# Substitutions in a minibinder against a Bacteroidota acyl carrier protein

The target was an acyl carrier protein from Bacteroidota.

Target sequence: MDKSQKLDEVMALALSVPLEEINDDLAYQSIPEWDSMSHMVLMTELETAFGISIETDDMLEMNTMPKVREILQKYGVMQTN

Starting binder sequence: SKYKDLLKGMKIFLKVLDEKDGDEDEILDAFEDAVDELEEDEDIKKFAKKYVRVALAMVFPSPDKKAQKKKAKRDAKKYIAYLEAKVAAEDANN

Structure prediction before any mutation:
């Protein structure tokens, strides 16, 4: 499965939004559905879906779609280009 | 399971929020002391501490500590409900 499509599906599920809301302008608190509680849900679902353990500082840095992809690349579960 | 481990940690966090006045560092210290007293694996303790550190960092850099604490309690209760639903689904599928 395409890793980028998998990420978008996890984002939509964790934030309880339609897949169409997942785009490069999406960021923490840019919509009411992405708040501190749903961020914890998102971290839980990302760790489960990708089978990784994300460090605290990285979880806090994952506050925009580009940053989410960048950090997942660091963990080897997202393509670089 | 991961959800059960997080649920244990988050319930301790909610209790600390109810009992402890203080800033982020004081709440975190009280939480970590409570978790360190548990008879659990060190990996489980680290896992719970990671998520509470994230939760605190997301709400506490604000000058209004009373509002921050109220928000932290509300968000912890919502996350606990999410975790309880996940645990119930795991148990129902066994």
């Amino acid at each position: 499965m395409d890793k980028s499509q998998k990420l978008d599906e996890v984002m939509a599920l964790a934030l309880s939004v339609p897949l169409e809301e997942i785009n490069d302008d999406l960021a923490y608190q840019s919509i009411p559905e992405w708040d501190s509680m749903s961020h914890m849900v998102l971290m839980t679902e990302l760790e489960t879906a990708f089978g990784i353990s994300i460090e605290t500082d990285d979880m806090l840095e994952m506050n925009t779609m580009p940053k989410v992809r960048e950090i997942l690349q660091k963990y080897g579960v997202m393509q670089t280009n | 399971s991961k959800y059960k481990d997080l649920l244990k940690g988050m319930k301790i966090f909610l209790k600390v929020l109810d009992e402890k006045d203080g800033d982020e560092d004081e709440i975190l210290d009280a939480f970590e002391d409570a978790v360190d007293e548990l008879e659990e694996d060190e990996d489980i303790k680290k896992f719970a501490k990671k998520y509470v550190r994230v939760a605190l960092a997301m709400v506490f850099p604000s000058p209004d500590k009373k509002a921050q604490k109220k928000k932290a309690k509300r968000d912890a209760k919502k996350y606990i409900a999410y975790l309880e639903a996940k645990v119930a689904a795991e148990d129902a599928n066994n």

Nothing was measured experimentally; all structures and effects on binding are model predictions.

## Trial 1: Y51F/K86R

Y51F/K86R lowered predicted affinity relative to the starting design, which served as the template. Binder Tyr51, in helix 3, had hydrogen-bonded to target Glu47 and the backbone of Met43 and Thr44. Phenylalanine kept the packing and added target Met40 but lacked these bonds. Since Arg86 in binder helix 4 preserved the salt bridge to target Glu45, the missing hydroxyl was the likelier cause.

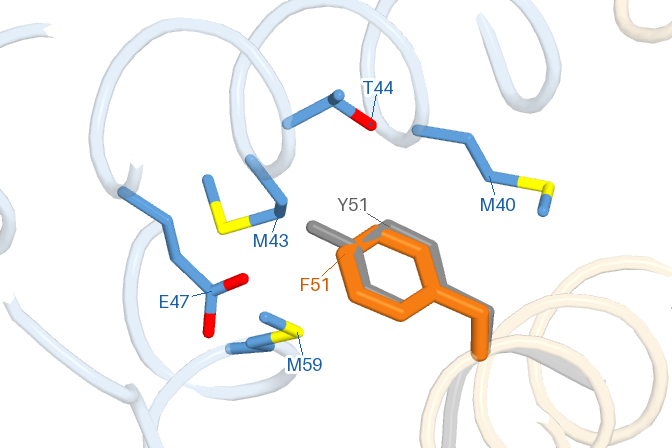
Y51F beside target Met40, Met43, Thr44, Glu47 and Met59, with the old side chain gray, the new one orange and target residues blue. Throughout, dashed lines are the polar contacts of just the one model drawn; some don't hold up in repeat predictions, and the text doesn't count them.

## Trial 2: L6F/Y51W

L6F/Y51W was predicted to be strongly deleterious. Phe6 in binder helix 1 rested against target Thr44, which leucine had only grazed, and binder Arg53 reached target Thr56. Trp51, however, lost the tyrosine's hydrogen bonds and all contact with target Glu47, suggesting that a larger ring could not replace them.

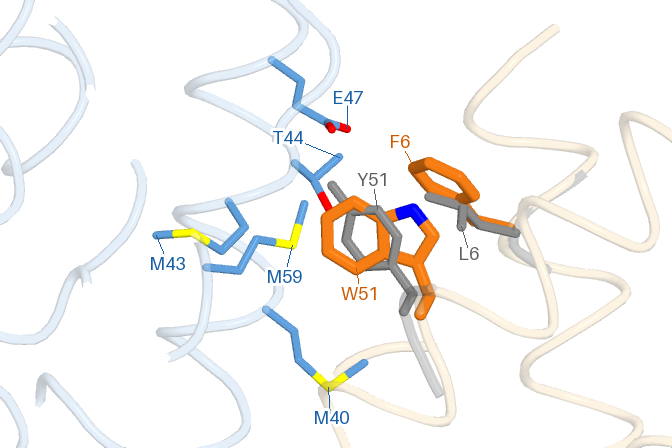
Y51W and L6F with target Met40, Met43, Thr44, Glu47 and Met59.

## Trial 3: A57P/Y79I

A57P/Y79I made the design far less likely to bind, by the model, and no reliable complex emerged. Binder Ala57 had touched target Leu60, while binder Tyr79 had covered target Met40 and Val41 and hydrogen-bonded to Thr44. Proline may have distorted helix 3, or isoleucine may have been a poor replacement for the ring in helix 4.

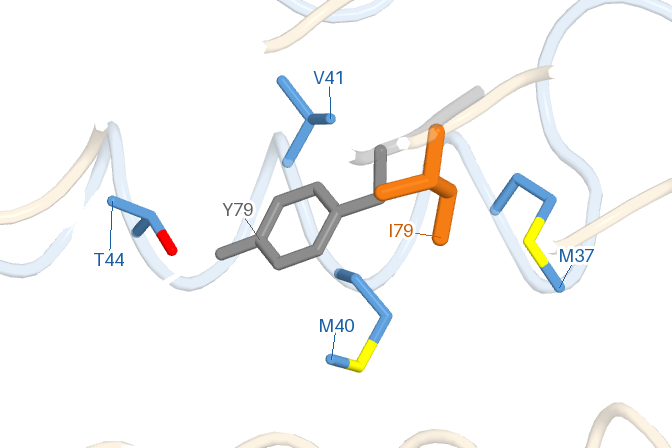
Y79I with target Met37, Met40, Val41 and Thr44.

## Trial 4: Y51F/Y82R

With Y51F/Y82R, predicted affinity fell sharply, and the binder could not be placed with confidence. Tyr82 in binder helix 4 had lain against target Val41 and Thr44 and hydrogen-bonded to Glu45. Phe51 had still allowed a defined complex in trial 1, so replacing this second ring with a flexible, charged side chain probably added to the damage.

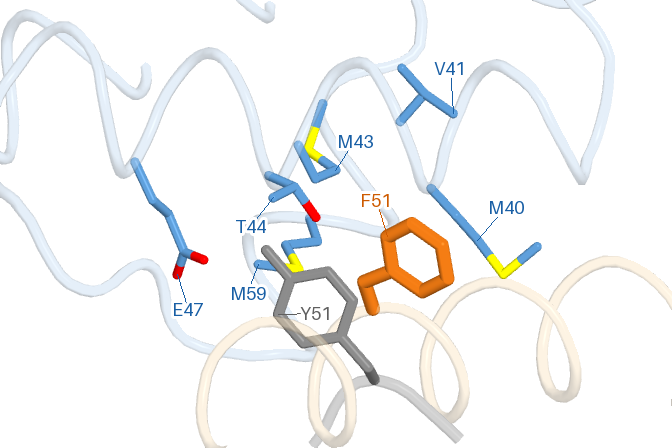
Y51F with target Met40, Val41, Met43, Thr44, Glu47 and Met59.

## Trial 5: A30V/E42I

A30V/E42I was predicted to be neutral and was not retained. These positions, in binder helices 2 and 3, made no persistent contact with the target before or after substitution.

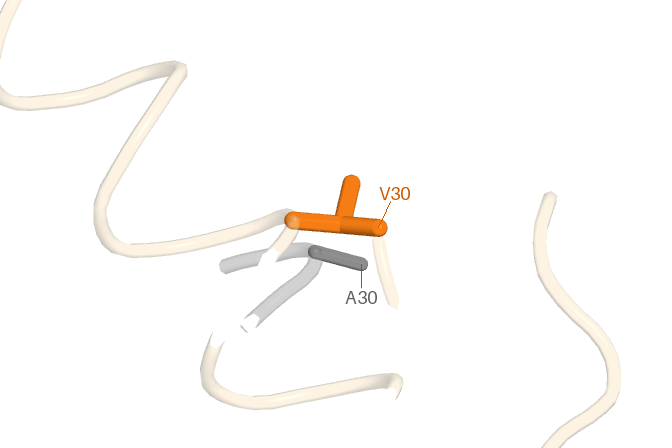
A30V, with no target residue near enough to draw.

## Trial 6: K50N/Y82M

K50N/Y82M was predicted to be severely damaging, leaving the binding mode uncertain. Lys50 in binder helix 3 had formed a salt bridge with target Glu47 and hydrogen bonds to Ser53 and the Ile54 backbone. Asparagine is shorter and uncharged, and methionine lacks the ring and hydroxyl of binder Tyr82, so either loss could have mattered.

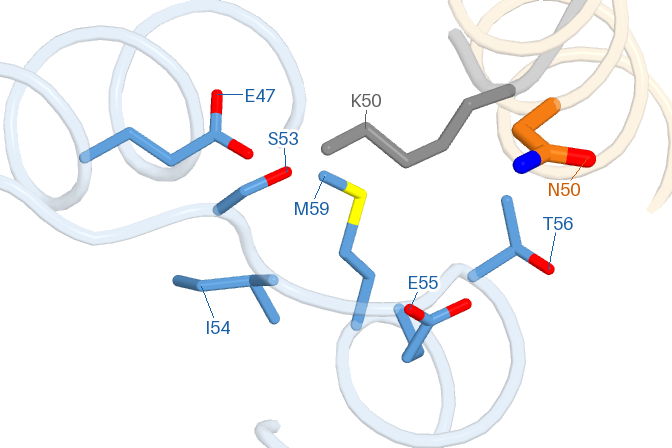
K50N with target Glu47, Ser53, Ile54, Glu55, Thr56 and Met59.

## Trial 7: K50Y/Y82T

The K50Y/Y82T variant was much less likely to bind, by the model, and again gave no dependable structure of the complex. Tyrosine could not supply lysine's charge to target Glu47, and threonine was probably too short to span target Val41 and Glu45. The two effects could not be separated.

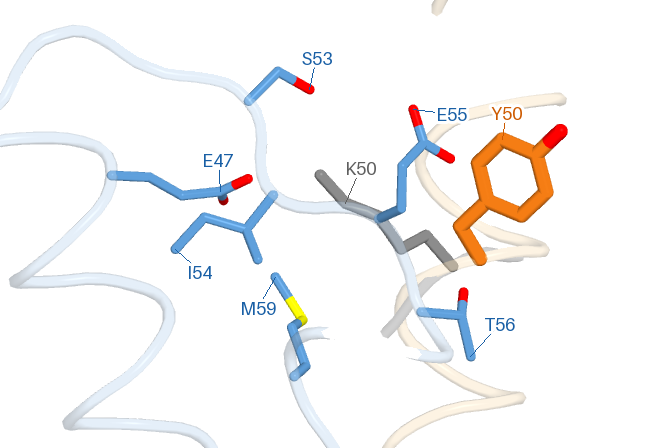
K50Y, overlaid on the template's pose, with target Glu47, Ser53, Ile54, Glu55, Thr56 and Met59.

## Trial 8: Y51I/K86Y

Predicted affinity fell with Y51I/K86Y. Binder Ile51 contacted only target Met40 and Met59, and binder Tyr86 merely brushed target Glu45 in place of the salt bridge. New contacts from binder Phe47 to target Glu47 and binder Arg53 to target Thr56 apparently did not offset the polar losses.

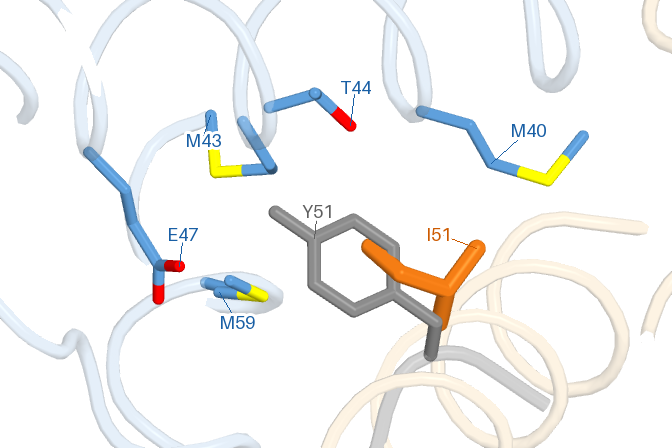
Y51I with target Met40, Met43, Thr44, Glu47 and Met59.

## Trial 9: K2L/A55L

K2L/A55L was predicted to be beneficial, and this variant became the template. Leu2 in binder helix 1, like the lysine, only skimmed target Thr44, Glu47 and Thr48. Leu55 in helix 3 met target Met40 as alanine had, but with more nonpolar surface, and binder Val54 now joined it. Binder Tyr3 gained a hydrogen bond to target Glu45, and binder Tyr82 packed against that residue. Fuller burial of target Met40 was a plausible explanation, although neither substitution was tried alone.

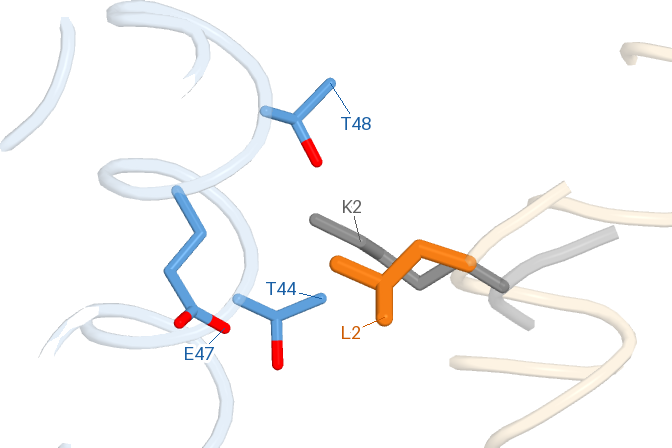
K2L with target Thr44, Glu47 and Thr48.

## Trial 10: P61S/Y79F

P61S/Y79F was predicted to be tolerated, with no clear gain, and the template was kept. Binder position 61, in a loop, stayed out of steady contact. Binder Phe79 lost the hydrogen bond to target Thr44 but still covered Met40 and Val41 and added Met37, suggesting that the ring mattered more than the hydroxyl.

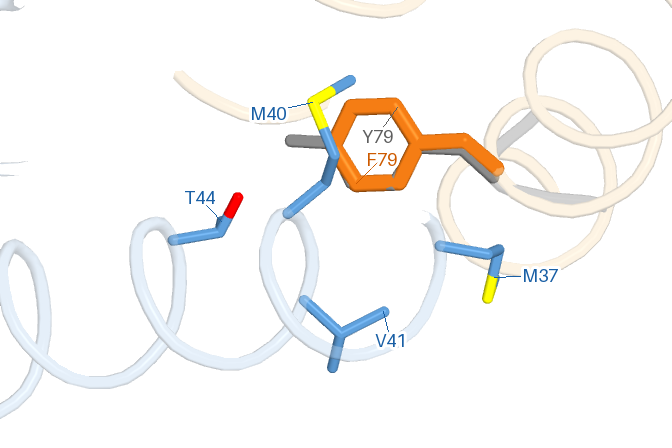
Y79F with target Met37, Met40, Val41 and Thr44.

## Trial 11: Y51H/A57L

Y51H/A57L was predicted to be highly deleterious to the new template. Binder Leu57 touched target Leu60 just as alanine had. Binder His51 retained a hydrogen bond to target Glu47 but lost both packing and backbone bonds at Met43 and Thr44. Bonding to the glutamate thus seemed insufficient, though the leucine may also have contributed.

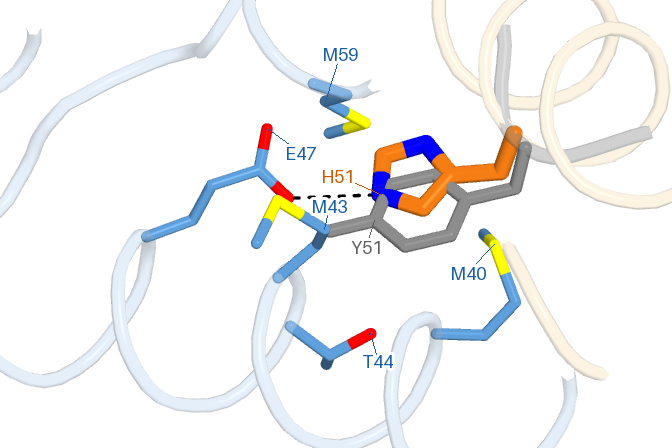
Y51H with target Met40, Met43, Thr44, Glu47 and Met59.

## Trial 12: F13L/P63G

F13L/P63G left predicted affinity essentially unchanged and was not adopted. Neither binder site, in helix 1 and a loop respectively, engaged the target consistently. As in trial 10, the contacts with target Glu45 gained in trial 9 disappeared without evident cost, so they were probably minor.

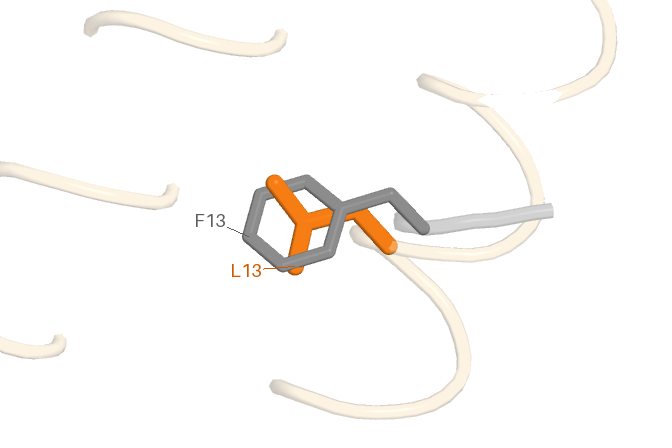
F13L, with no target residue within drawing range.

## Trial 13: L2F/K50S

L2F/K50S was predicted to be damaging. Binder Phe2 and Tyr3 settled against target Thr48, and binder Val54 reached target Leu60. Binder Ser50, however, offered only a hydrogen bond to target Thr56, replacing lysine's links to Glu47, Ser53 and Ile54 and its packing along Ile54 to Thr56 and Met59. As with asparagine and tyrosine, the loss of a long, positive side chain was a likely factor.

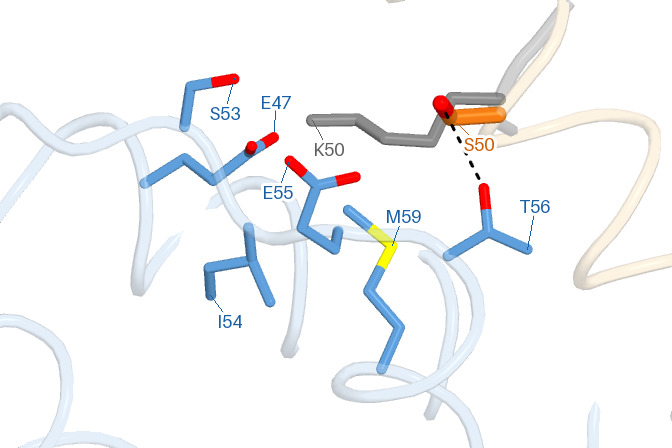
K50S with target Glu47, Ser53, Ile54, Glu55, Thr56 and Met59.

## Trial 14: F47L/A48V

Predicted affinity rose with F47L/A48V, and both helix 3 substitutions entered the template. Binder Phe47 had leaned on target Ser53, whereas Leu47 only grazed target Glu47. Binder position 48 had no lasting target contact as alanine or valine. The contacts did not explain the gain.

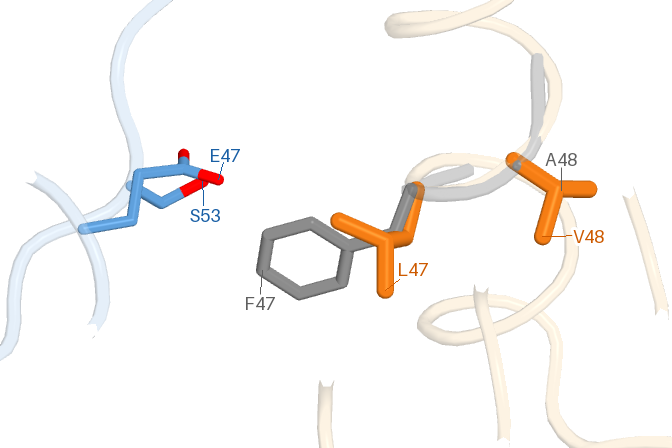
F47L and A48V with target Glu47 and Ser53.

## Trial 15: M58V/D75Y

M58V/D75Y made this template less likely to bind, by the model. Met58 in binder helix 3 had reached target Tyr28, Ser36, His39 and Met40; the shorter valine contacted only Ser36, adding a backbone hydrogen bond. In helix 4, Tyr75 packed against target Ser36 but lost aspartate's hydrogen bond to it and the contact with Met37. Binder Lys71 also lost its bond to that serine. Both reduced reach and lost polar contacts could have contributed.

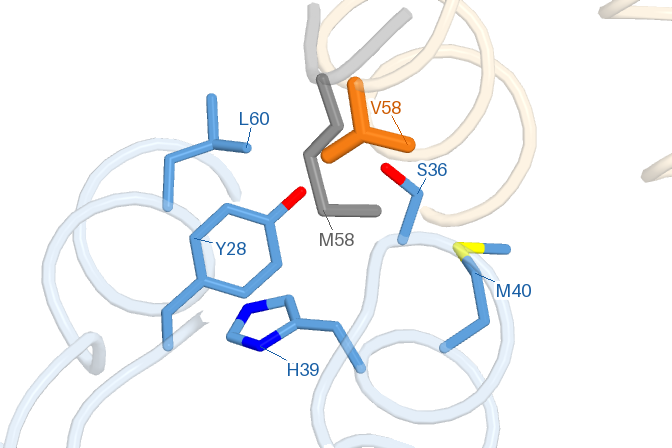
M58V with target Tyr28, Ser36, His39, Met40 and Leu60.

## Trial 16: L47I/Y51L

L47I/Y51L was predicted to be deleterious. Binder Ile47 remained marginal to target Glu47, while binder Leu51 kept only target Met59 and made no hydrogen bonds. Binder Tyr3 also lost target Thr44 and Glu45, and binder Val54 lost target Met40, suggesting that Tyr51 helped seat the surrounding interface.

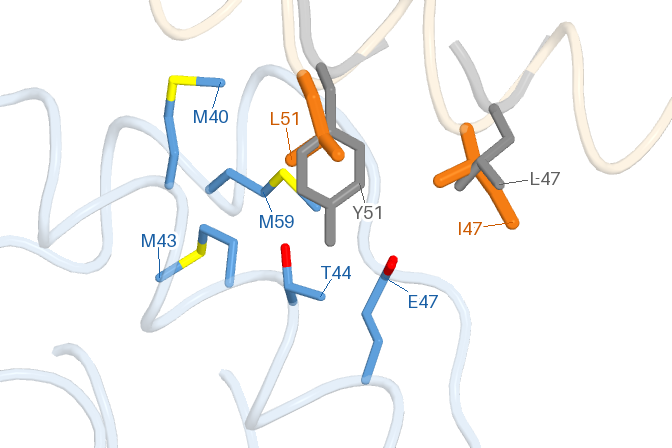
Y51L and L47I with target Met40, Met43, Thr44, Glu47 and Met59.

## The best design and the target's preferences

The best design came from trial 14 and carried K2L/F47L/A48V/A55L. Its predicted affinity was far above that of the starting design, and its interface was modelled with confidence.

Final binder sequence: SLYKDLLKGMKIFLKVLDEKDGDEDEILDAFEDAVDELEEDEDIKKLVKKYVRVLLAMVFPSPDKKAQKKKAKRDAKKYIAYLEAKVAAEDANN

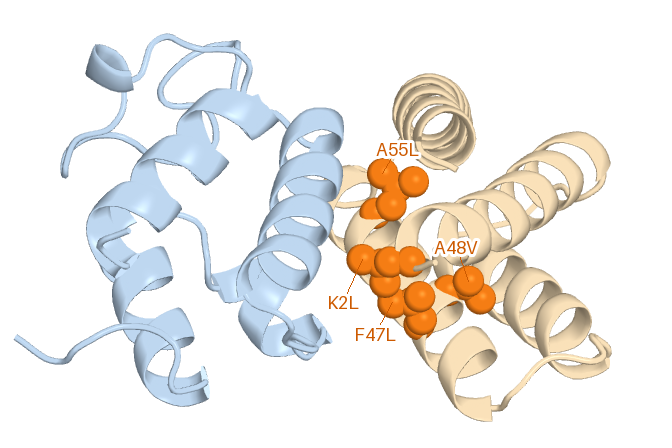
The final complex, with the target pale blue, the binder pale orange and side chains that differ from the start as orange spheres.

The predictions favored nonpolar cover for the target's helical patch of Met37, Met40, Val41, Met43 and Met59, with specific polar partners around it. Binder helix 3 did best with tyrosine at 51, whose ring packed on the patch and whose hydroxyl could reach target Glu47 and the nearby backbone. Lysine was favored at 50, for target Glu47 and the adjoining loop. Binder Val54, Leu55 and the long Met58 supplied nonpolar contact around target Met40.

In binder helix 4, the predictions favored an aromatic ring at 79, tyrosine at 82, a positive side chain at 86 for target Glu45, and a hydrogen-bonding partner for target Ser36, such as Asp75. Because substitutions came in pairs, each preference remained an inference. The predictions argued against replacing binder Tyr51, Lys50 or Tyr82, shortening Met58, or placing proline within helix 3.